Reading the interface of a minibinder against a plant VHS domain

The binder covers one face of the helix at the N-terminal end of its target, a VHS domain-containing protein from flowering plants (Mesangiospermae). It is an 81-residue minibinder that meets this surface with its first and third helices. All structures and binding outcomes here are computed, and none is measured.

Target sequence: MDSSRRAVESYWRSRMIDGATSDEDKVTPVYKLEEICELLRSSHVTIVKEVSDFILKRLDHRSPVVKQKALRLIKYAVGKSGVEFRREMQRHSAAVRQLFHYKGQMDSLKGDALNKAVRDTAHETISAIFSEENVRLSSRELLA

Starting binder: SDEDLDDLLSELMKLLFGGGGDEALAKARKRLEKLIKEQEKRIEDEDDDDDEDDKEDREEALEILRIFLKLLEEMMKKRKQ

This is the structural model for those sequences.
């Protein structure tokens, strides 16, 4: 029973991340990003690490749309999701940095634009992960 | 579709943790049974050209959906007692 519940819960969290980083030409709605932030804020560190791994796996997806959405999710969440999530992103920041020079296939309609969006968002995301403002906000949550 | 699956999973999680009425449980069970049949058909229709990772994903999803169904049926059984 307990292992069955954990398997179901883990799959649901994975689907939530996949849904926020879909290979669709629409920007991820803010309510999906906030849902993930609430999950991270309210979860034990083991779950925070699990969700972080699901997000980082999306950075390895072949689609630059998926990569960019995963980066935007990280950028959005690091200041809102508590200190444990930010520590995980700092710990695994190499996964973001390696996208600084991402050069995937050129899109037949958009050229290099999708690859450039990945590169630009990766820089913005690294800035957010190590931002002094986000460090202070996460630390204040610990004092409450 | 992916959105139908995500909506159902969100509803199932609410039922597992917060409880729900008998009507919500019955509706979720019916939707879940439909998705299981659809996933079984997709696996039956797989061919040699399908990506091995995609095949594994379909099998994992089916296993998880069956676990959901079992948990939901146990909840409905307990309410009859």
């Amino acid at each position: 029973m307990d292992s069955s519940r954990r398997a179901v819960e883990s799959y649901w969290r994975s689907r939530m991340i996949d849904g926020a980083t879909s290979d669709e030409d629409k920007v991820t709605p803010v309510y999906k990003l906030e849902e993930i932030c609430e999950l991270l804020r309210s979860s034990h560190v083991t779950i925070v690490k699990e969700v972080s791994d699901f997000i980082l796996k999306r950075l390895d997806h072949r689609s630059p749309v998926v990569k960019q959405k995963a980066l935007r999710l990280i950028k959005y969440a690091v200041g809102k999701s508590g200190v444990e999530f930010r520590r995980e992103m700092q710990r695994h920041s190499a996964a973001v940095r390696q996208l600084f020079h991402y050069k995937g296939q050129m899109d037949s309609l958009k050229g290099d634009a999708l690859n450039k969006a990945v590169r630009d968002t990766a820089h913005e995301t690294i800035s957010a992960i190590f931002s002094e403002e986000n460090v202070r906000l996460s630390s204040r949550e610990l004092l409450a | 579709s992916d959105e139908d699956l995500d909506d159902l999973l969100s509803e199932l999680m609410k039922l597992l943790f917060g409880g729900g009425g008998d009507e919500a449980l019955a509706k979720a069970r019916k939707r879940l049974e439909k998705l299981i049949k659809e996933q079984e058909k997709r696996i039956e229709d797989e061919d040699d050209d399908d990506d091995e990772d995609d095949k594994e994903d379909r099998e994992e999803a089916l296993e998880i959906l069956r676990i959901f169904l079992k948990l939901l049926e146990e909840m409905m059984k307990k309410r009859k007692q």

Each step edits binder residues and is compared with the working design, the best so far, which at first is the starting binder.

1. Binder L9, in helix 1, rests against target Y11 and R15, while binder L71, in helix 3, meets target M1, S4, R5 and V8. Is predicted binding better after L9W and L71T, or not? Result: Not. It's far worse, and the variant has no reliable modelled placement. Tryptophan may crowd its site, or the small, polar threonine may leave the target's N-terminus poorly covered. The pair cannot separate these possibilities.

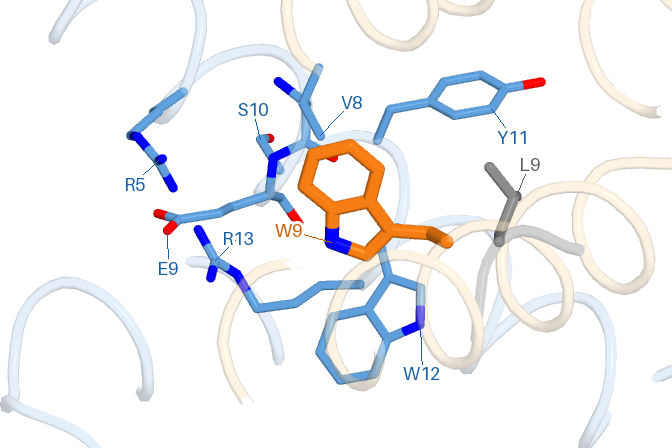
L9W overlaid on the earlier design's pose near target V8, Y11 and W12, with the old side chain gray, the new one orange and target residues blue, as in all close-ups. Throughout, dashed lines are the polar contacts of just the one model drawn; the text goes by what most predictions agree on, which may be fewer bonds.

2. Would you keep or drop L9Q, which changes only the leucine lying against target Y11 and R15? Result: Drop it; predicted binding suffers badly, and no dependable complex emerges. Glutamine is close to leucine in size but ends in a polar amide, which is probably costly to bury beside the tyrosine ring.

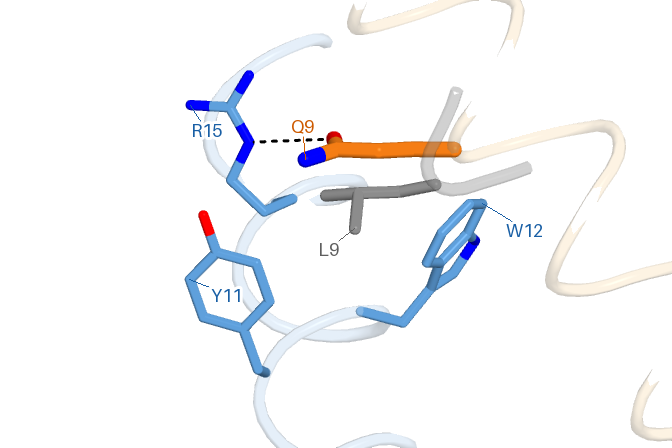
L9Q with target Y11, W12 and R15.

3. Binder L5, in helix 1, grazes target Y11 and R15, and binder I64, in helix 3, sits against target A7 and Y11. With L5Q and I64E, would the binder be expected to hold on more firmly? Result: No, far less firmly, and its position becomes uncertain. Both edits put polar groups near Y11. A charge against the nonpolar A7 is a plausible culprit, though neither edit is tested alone.

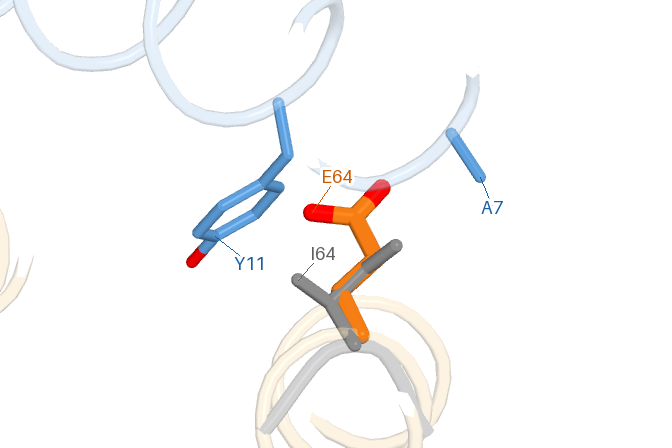
I64E overlaid on the earlier design's pose, with target A7 and Y11.

4. Binder M13, in helix 1, lies against target E9 and W12. Is modelled binding better after M13Y, or not? Result: Not. It's much worse, with no trustworthy binding arrangement. Methionine can bend around a tryptophan, whereas the broad, rigid ring of tyrosine may not fit the same space.

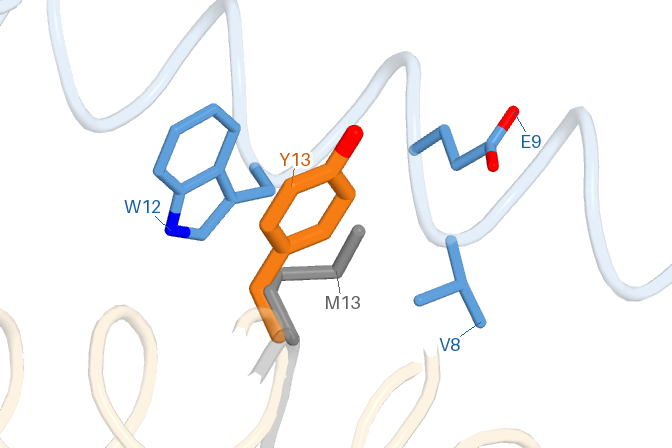
M13Y with target V8, E9 and W12.

5. In helix 1, binder L5 brushes target Y11 and R15, and binder L16 brushes target R5 and V8. Would you keep the L5K, L16F variant or drop it? Result: Drop it; computed binding falls sharply, and the binder finds no convincing position. Lysine could be repelled by R15, or phenylalanine could be too bulky. The slight original contacts don't settle which.

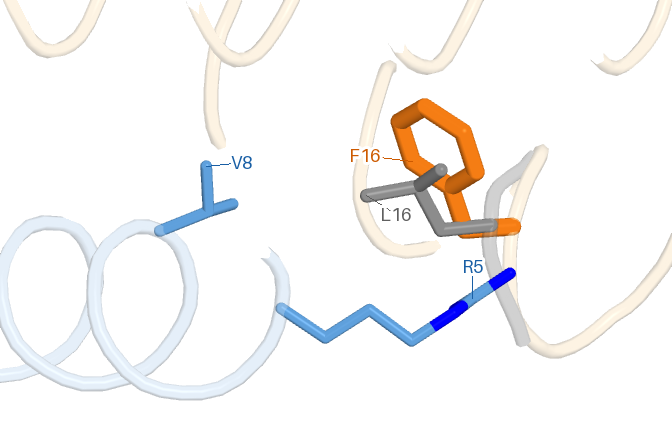
L16F overlaid on the earlier design's pose, with target R5 and V8.

6. Binder L5 and L9 both face target Y11 and R15, L9 more closely. Would L5K with L9I give a firmer predicted hold? Result: No, a far weaker one, again without a credible placement. Isoleucine branches nearer the backbone than leucine and may fit differently, but L5K is shared with step 5 and could account for both losses.

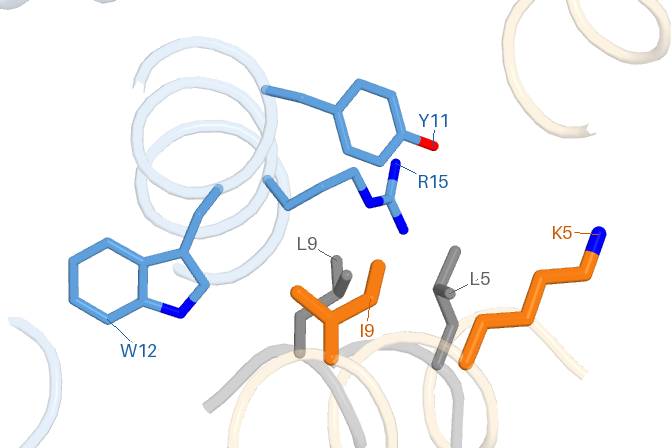
L9I and L5K with target Y11, W12 and R15.

7. Binder L16 lightly touches target R5 and V8, and binder I67, in helix 3, leans on target S4 and V8. Is predicted binding better after L16S and I67V, or not? Result: Not. It's far worse, and the complex is poorly defined. Both edits shorten side chains around V8, so together they may leave a gap in the hydrophobic packing.

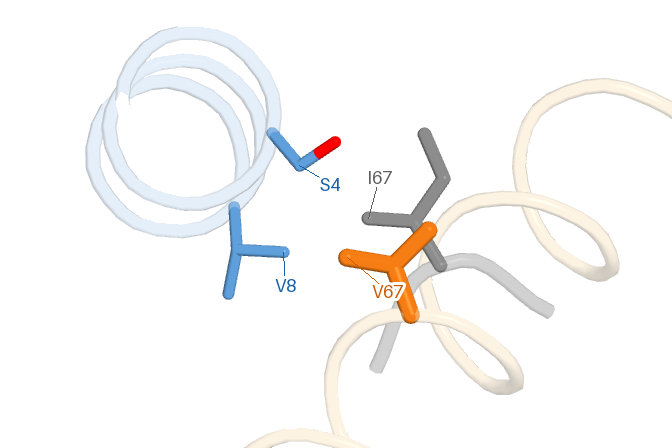
I67V with target S4 and V8.

8. Binder F68, in helix 3, presses against target V8. Would you keep the F68M variant or drop it? Result: Keep it; predicted binding improves, and this becomes the working design. M68 still meets V8. Binder L5 settles against target Y11, while binder M13 and F17 lose contact with target E9. A slimmer, flexible side chain probably lets the helices seat a little differently around the valine.

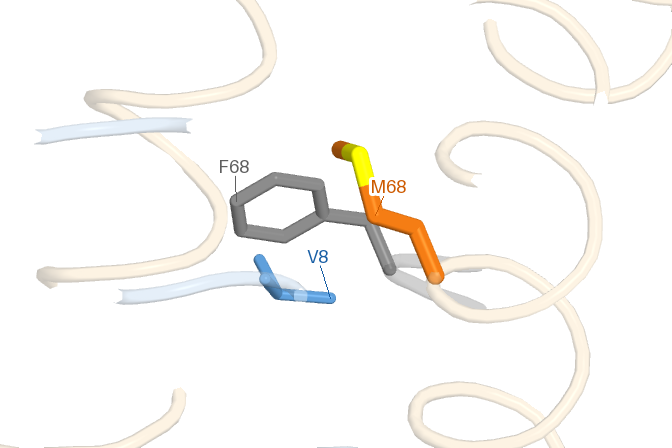
F68M with target V8.

9. Binder I64 now rests on target Y11. Would I64L be expected to tighten the binder's grip? Result: No, it loosens it greatly, leaving no reliable placement. The two residues are isomers and similarly hydrophobic, so the loss suggests that this site depends on where the side chain branches.

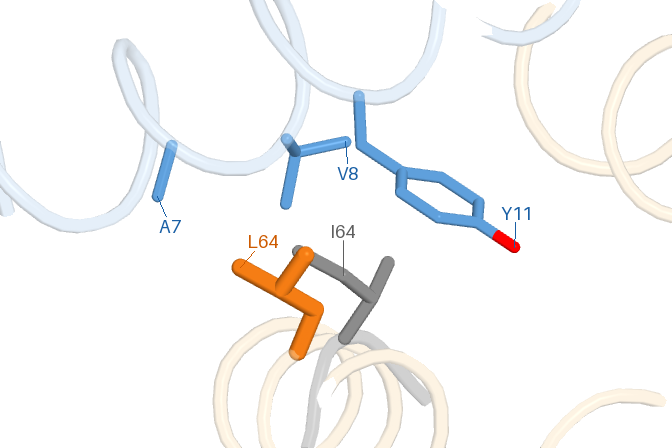
I64L overlaid on the earlier design's pose, with target A7, V8 and Y11.

10. Binder E74, in helix 3, touches target M1. Is computed binding better after E74R, or not? Result: Not better; essentially unchanged, so E74 stays. Arginine also touches M1. The contact probably uses the carbon stretch that both side chains offer, leaving the charge with little role.

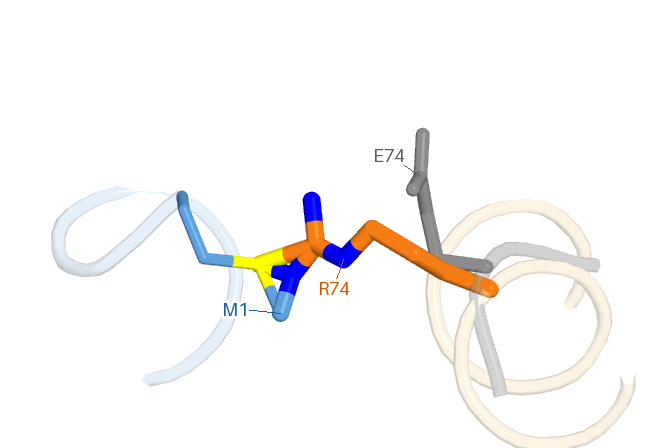
E74R with target M1.

11. Binder L12, in helix 1, only just reaches target V8, and binder E56, in helix 3, has no lasting contact with the target. Would you keep the L12F, E56K variant or drop it? Result: Keep it; predicted binding improves greatly, and both edits join F68M in the working design. F12 sits snugly against V8, while K56 stays off the interface. Binder M13 regains target E9, binder L16 engages target R5, and binder I64 reaches V8. The ring may fill spare room beside the valine, but the charge reversal could help indirectly, and the credit belongs to the pair.

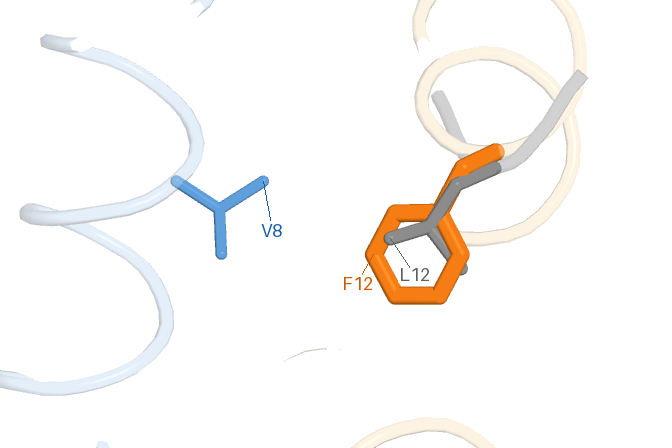
L12F with target V8.

12. Binder L16 now lies along target R5. Would L16M make the modelled hold firmer? Result: No, about as firm as before, and L16 stays. Methionine keeps the R5 contact, suggesting that either nonpolar chain can cover the arginine's carbon stem.

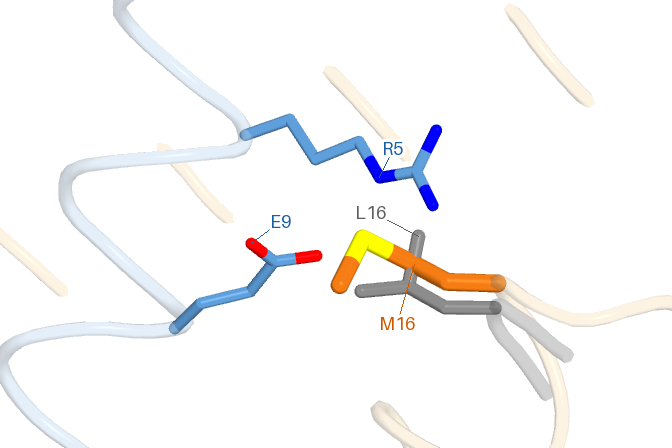
L16M with target R5 and E9.

13. In helix 1, binder D2 skims target R15, and binder D6 forms a salt bridge with it. Is predicted binding better after D2Q and D6Y, or not? Result: Not. It's worse. Q2 skims target R15 and D18, while Y6 contacts target W12, R15, M16 and E35, hydrogen bonding to E35. Binder E3 gains a salt bridge to target K32, and binder S10 a hydrogen bond to target W12. These additions apparently fail to repay the loss of the D6 salt bridge and of negative charge near R15.

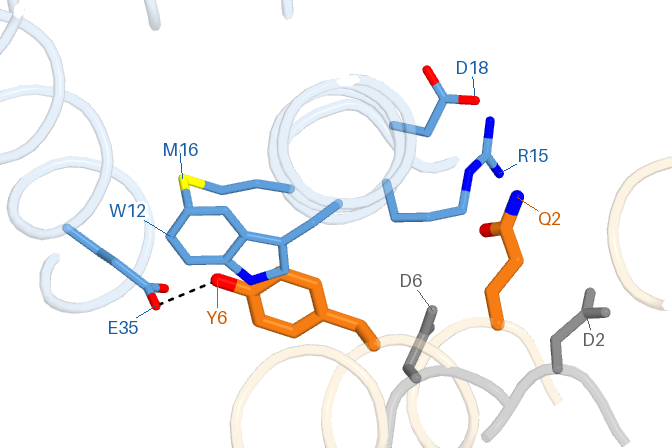
D6Y and D2Q with target W12, R15, M16, D18 and E35.

14. Binder L9 now meets target Y11 and W12, and binder I64 meets target A7, V8 and Y11. Would you keep the L9M, I64L variant or drop it? Result: Drop it; predicted binding suffers heavily, and the binder cannot be placed with confidence. I64L alone does similar damage in step 9, so it may suffice here, leaving the effect of L9M unknown.

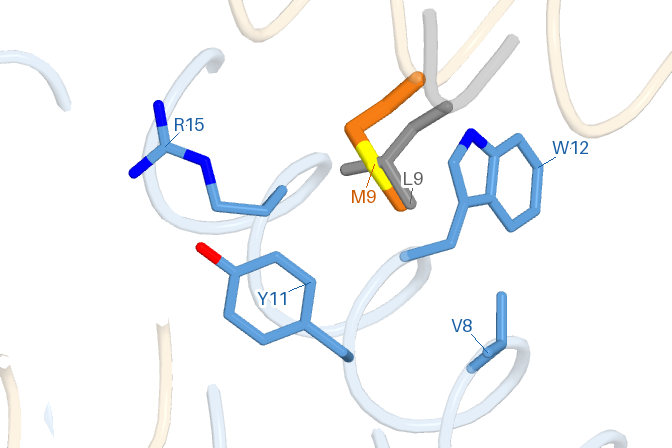
L9M with target V8, Y11, W12 and R15.

15. Binder F12 sits against target V8, and binder E60, in helix 3, against target Y11. With F12W and E60M, would the binder be expected to hold on more firmly? Result: No, far less firmly. Both new residues keep the same partners, so the contacts don't explain the loss. Tryptophan may overfill the space beside V8, though E60M could also be responsible.

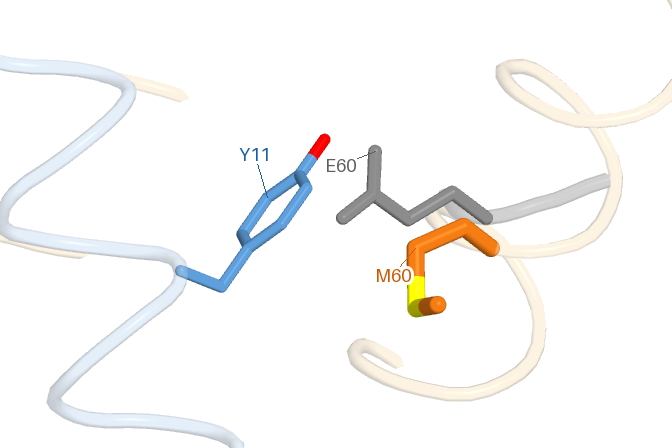
E60M with target Y11.

16. Binder L71 now covers target M1 and S4. Is modelled binding better after L71K, or not? Result: Not. It's much worse. Lysine gives up that packing for a salt bridge with target D2. Binder I67 loses target V8, although binder F17 reaches target R5 and binder D2 gains a backbone hydrogen bond with target R15. An ion pair at the chain's end is probably a poor substitute for nonpolar cover.

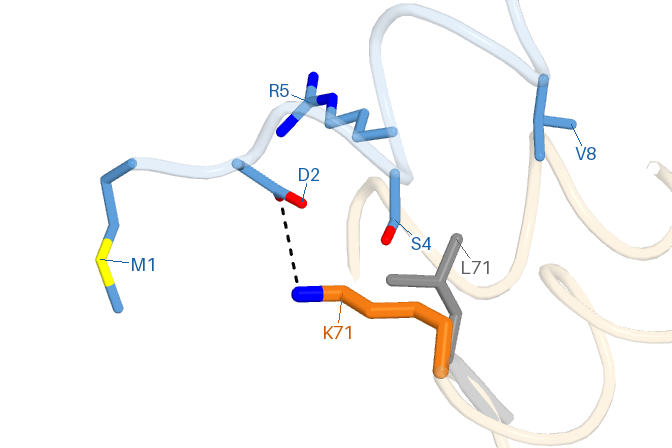
L71K with target M1, D2, S4, R5 and V8.

17. Binder L16 rests against target R5, while binder Q39, in helix 2, makes no persistent target contact. Would you keep the L16M, Q39T variant or drop it? Result: Either way; predicted binding hardly shifts, and the working design stands. M16 touches target E9 as well as R5, and T39 stays clear of the target. As in step 12, methionine seems an even exchange for leucine.

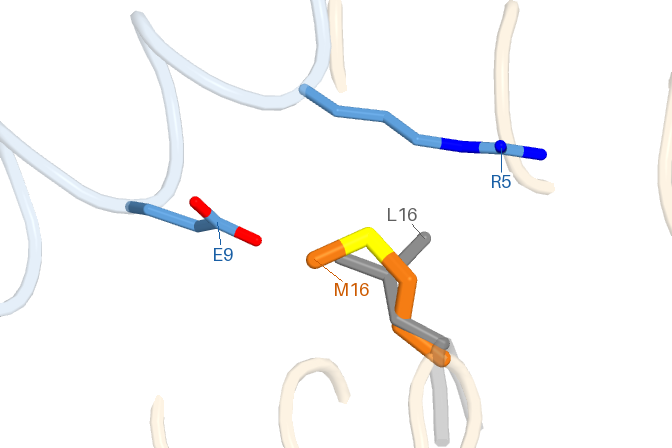
L16M with target R5 and E9.

18. Binder E60 touches target Y11, and binder L71 touches target M1 and S4. Would E60R with L71I give a firmer computed hold? Result: No, about as firm as before, so neither edit is carried forward. Both keep their partners. Arginine can presumably lay its stem against the tyrosine as glutamate does, and isoleucine preserves the nonpolar cover that lysine gives up in step 16.

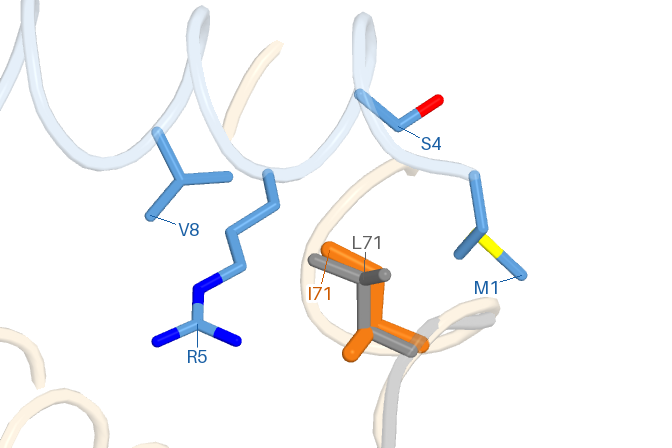
L71I with target M1, S4, R5 and V8.

The best design overall comes from step 11 and carries L12F, E56K and F68M. It has a confidently modelled interface and is predicted to bind far better than the starting binder.

Final binder: SDEDLDDLLSEFMKLLFGGGGDEALAKARKRLEKLIKEQEKRIEDEDDDDDEDDKKDREEALEILRIMLKLLEEMMKKRKQ

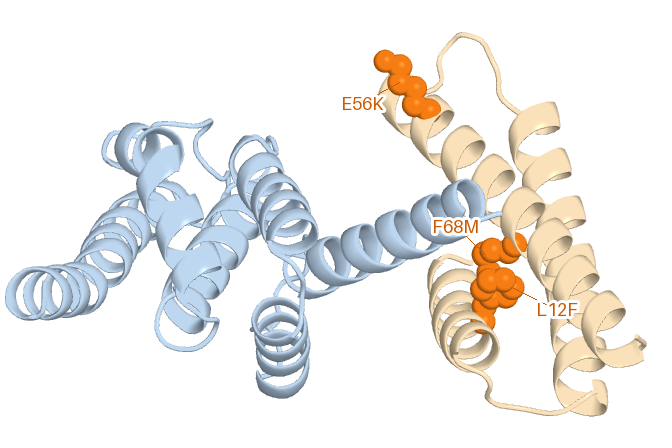
The whole final complex, with the target pale blue, the binder pale orange and side chains that differ from the start as orange spheres.

The predictions favor a closely fitted hydrophobic surface around target V8, Y11 and W12. On the binder, that means leucine at 9, methionine at 13 and isoleucine at 64, with methionine preferred to phenylalanine at 68. Binder F12, which arrives together with K56, and I67 help enclose V8, and binder L5 adds cover on Y11. At the ends of the patch, the predictions favor an aspartate at binder 6 to pair with target R15, and leucine or isoleucine at binder 71 over target M1 and S4.

There appears to be latitude at the rim, where binder 16 accepts leucine or methionine, and binder 60 and 74 accept glutamate or arginine. The predictions argue against a polar residue at 9, tyrosine at 13, leucine at 64 and lysine at 71. Paired edits also cast doubt on lysine at 5, tryptophan at 12 and shorter side chains around V8. They give little reason to trade a good fit or the R15 salt bridge for extra peripheral contacts.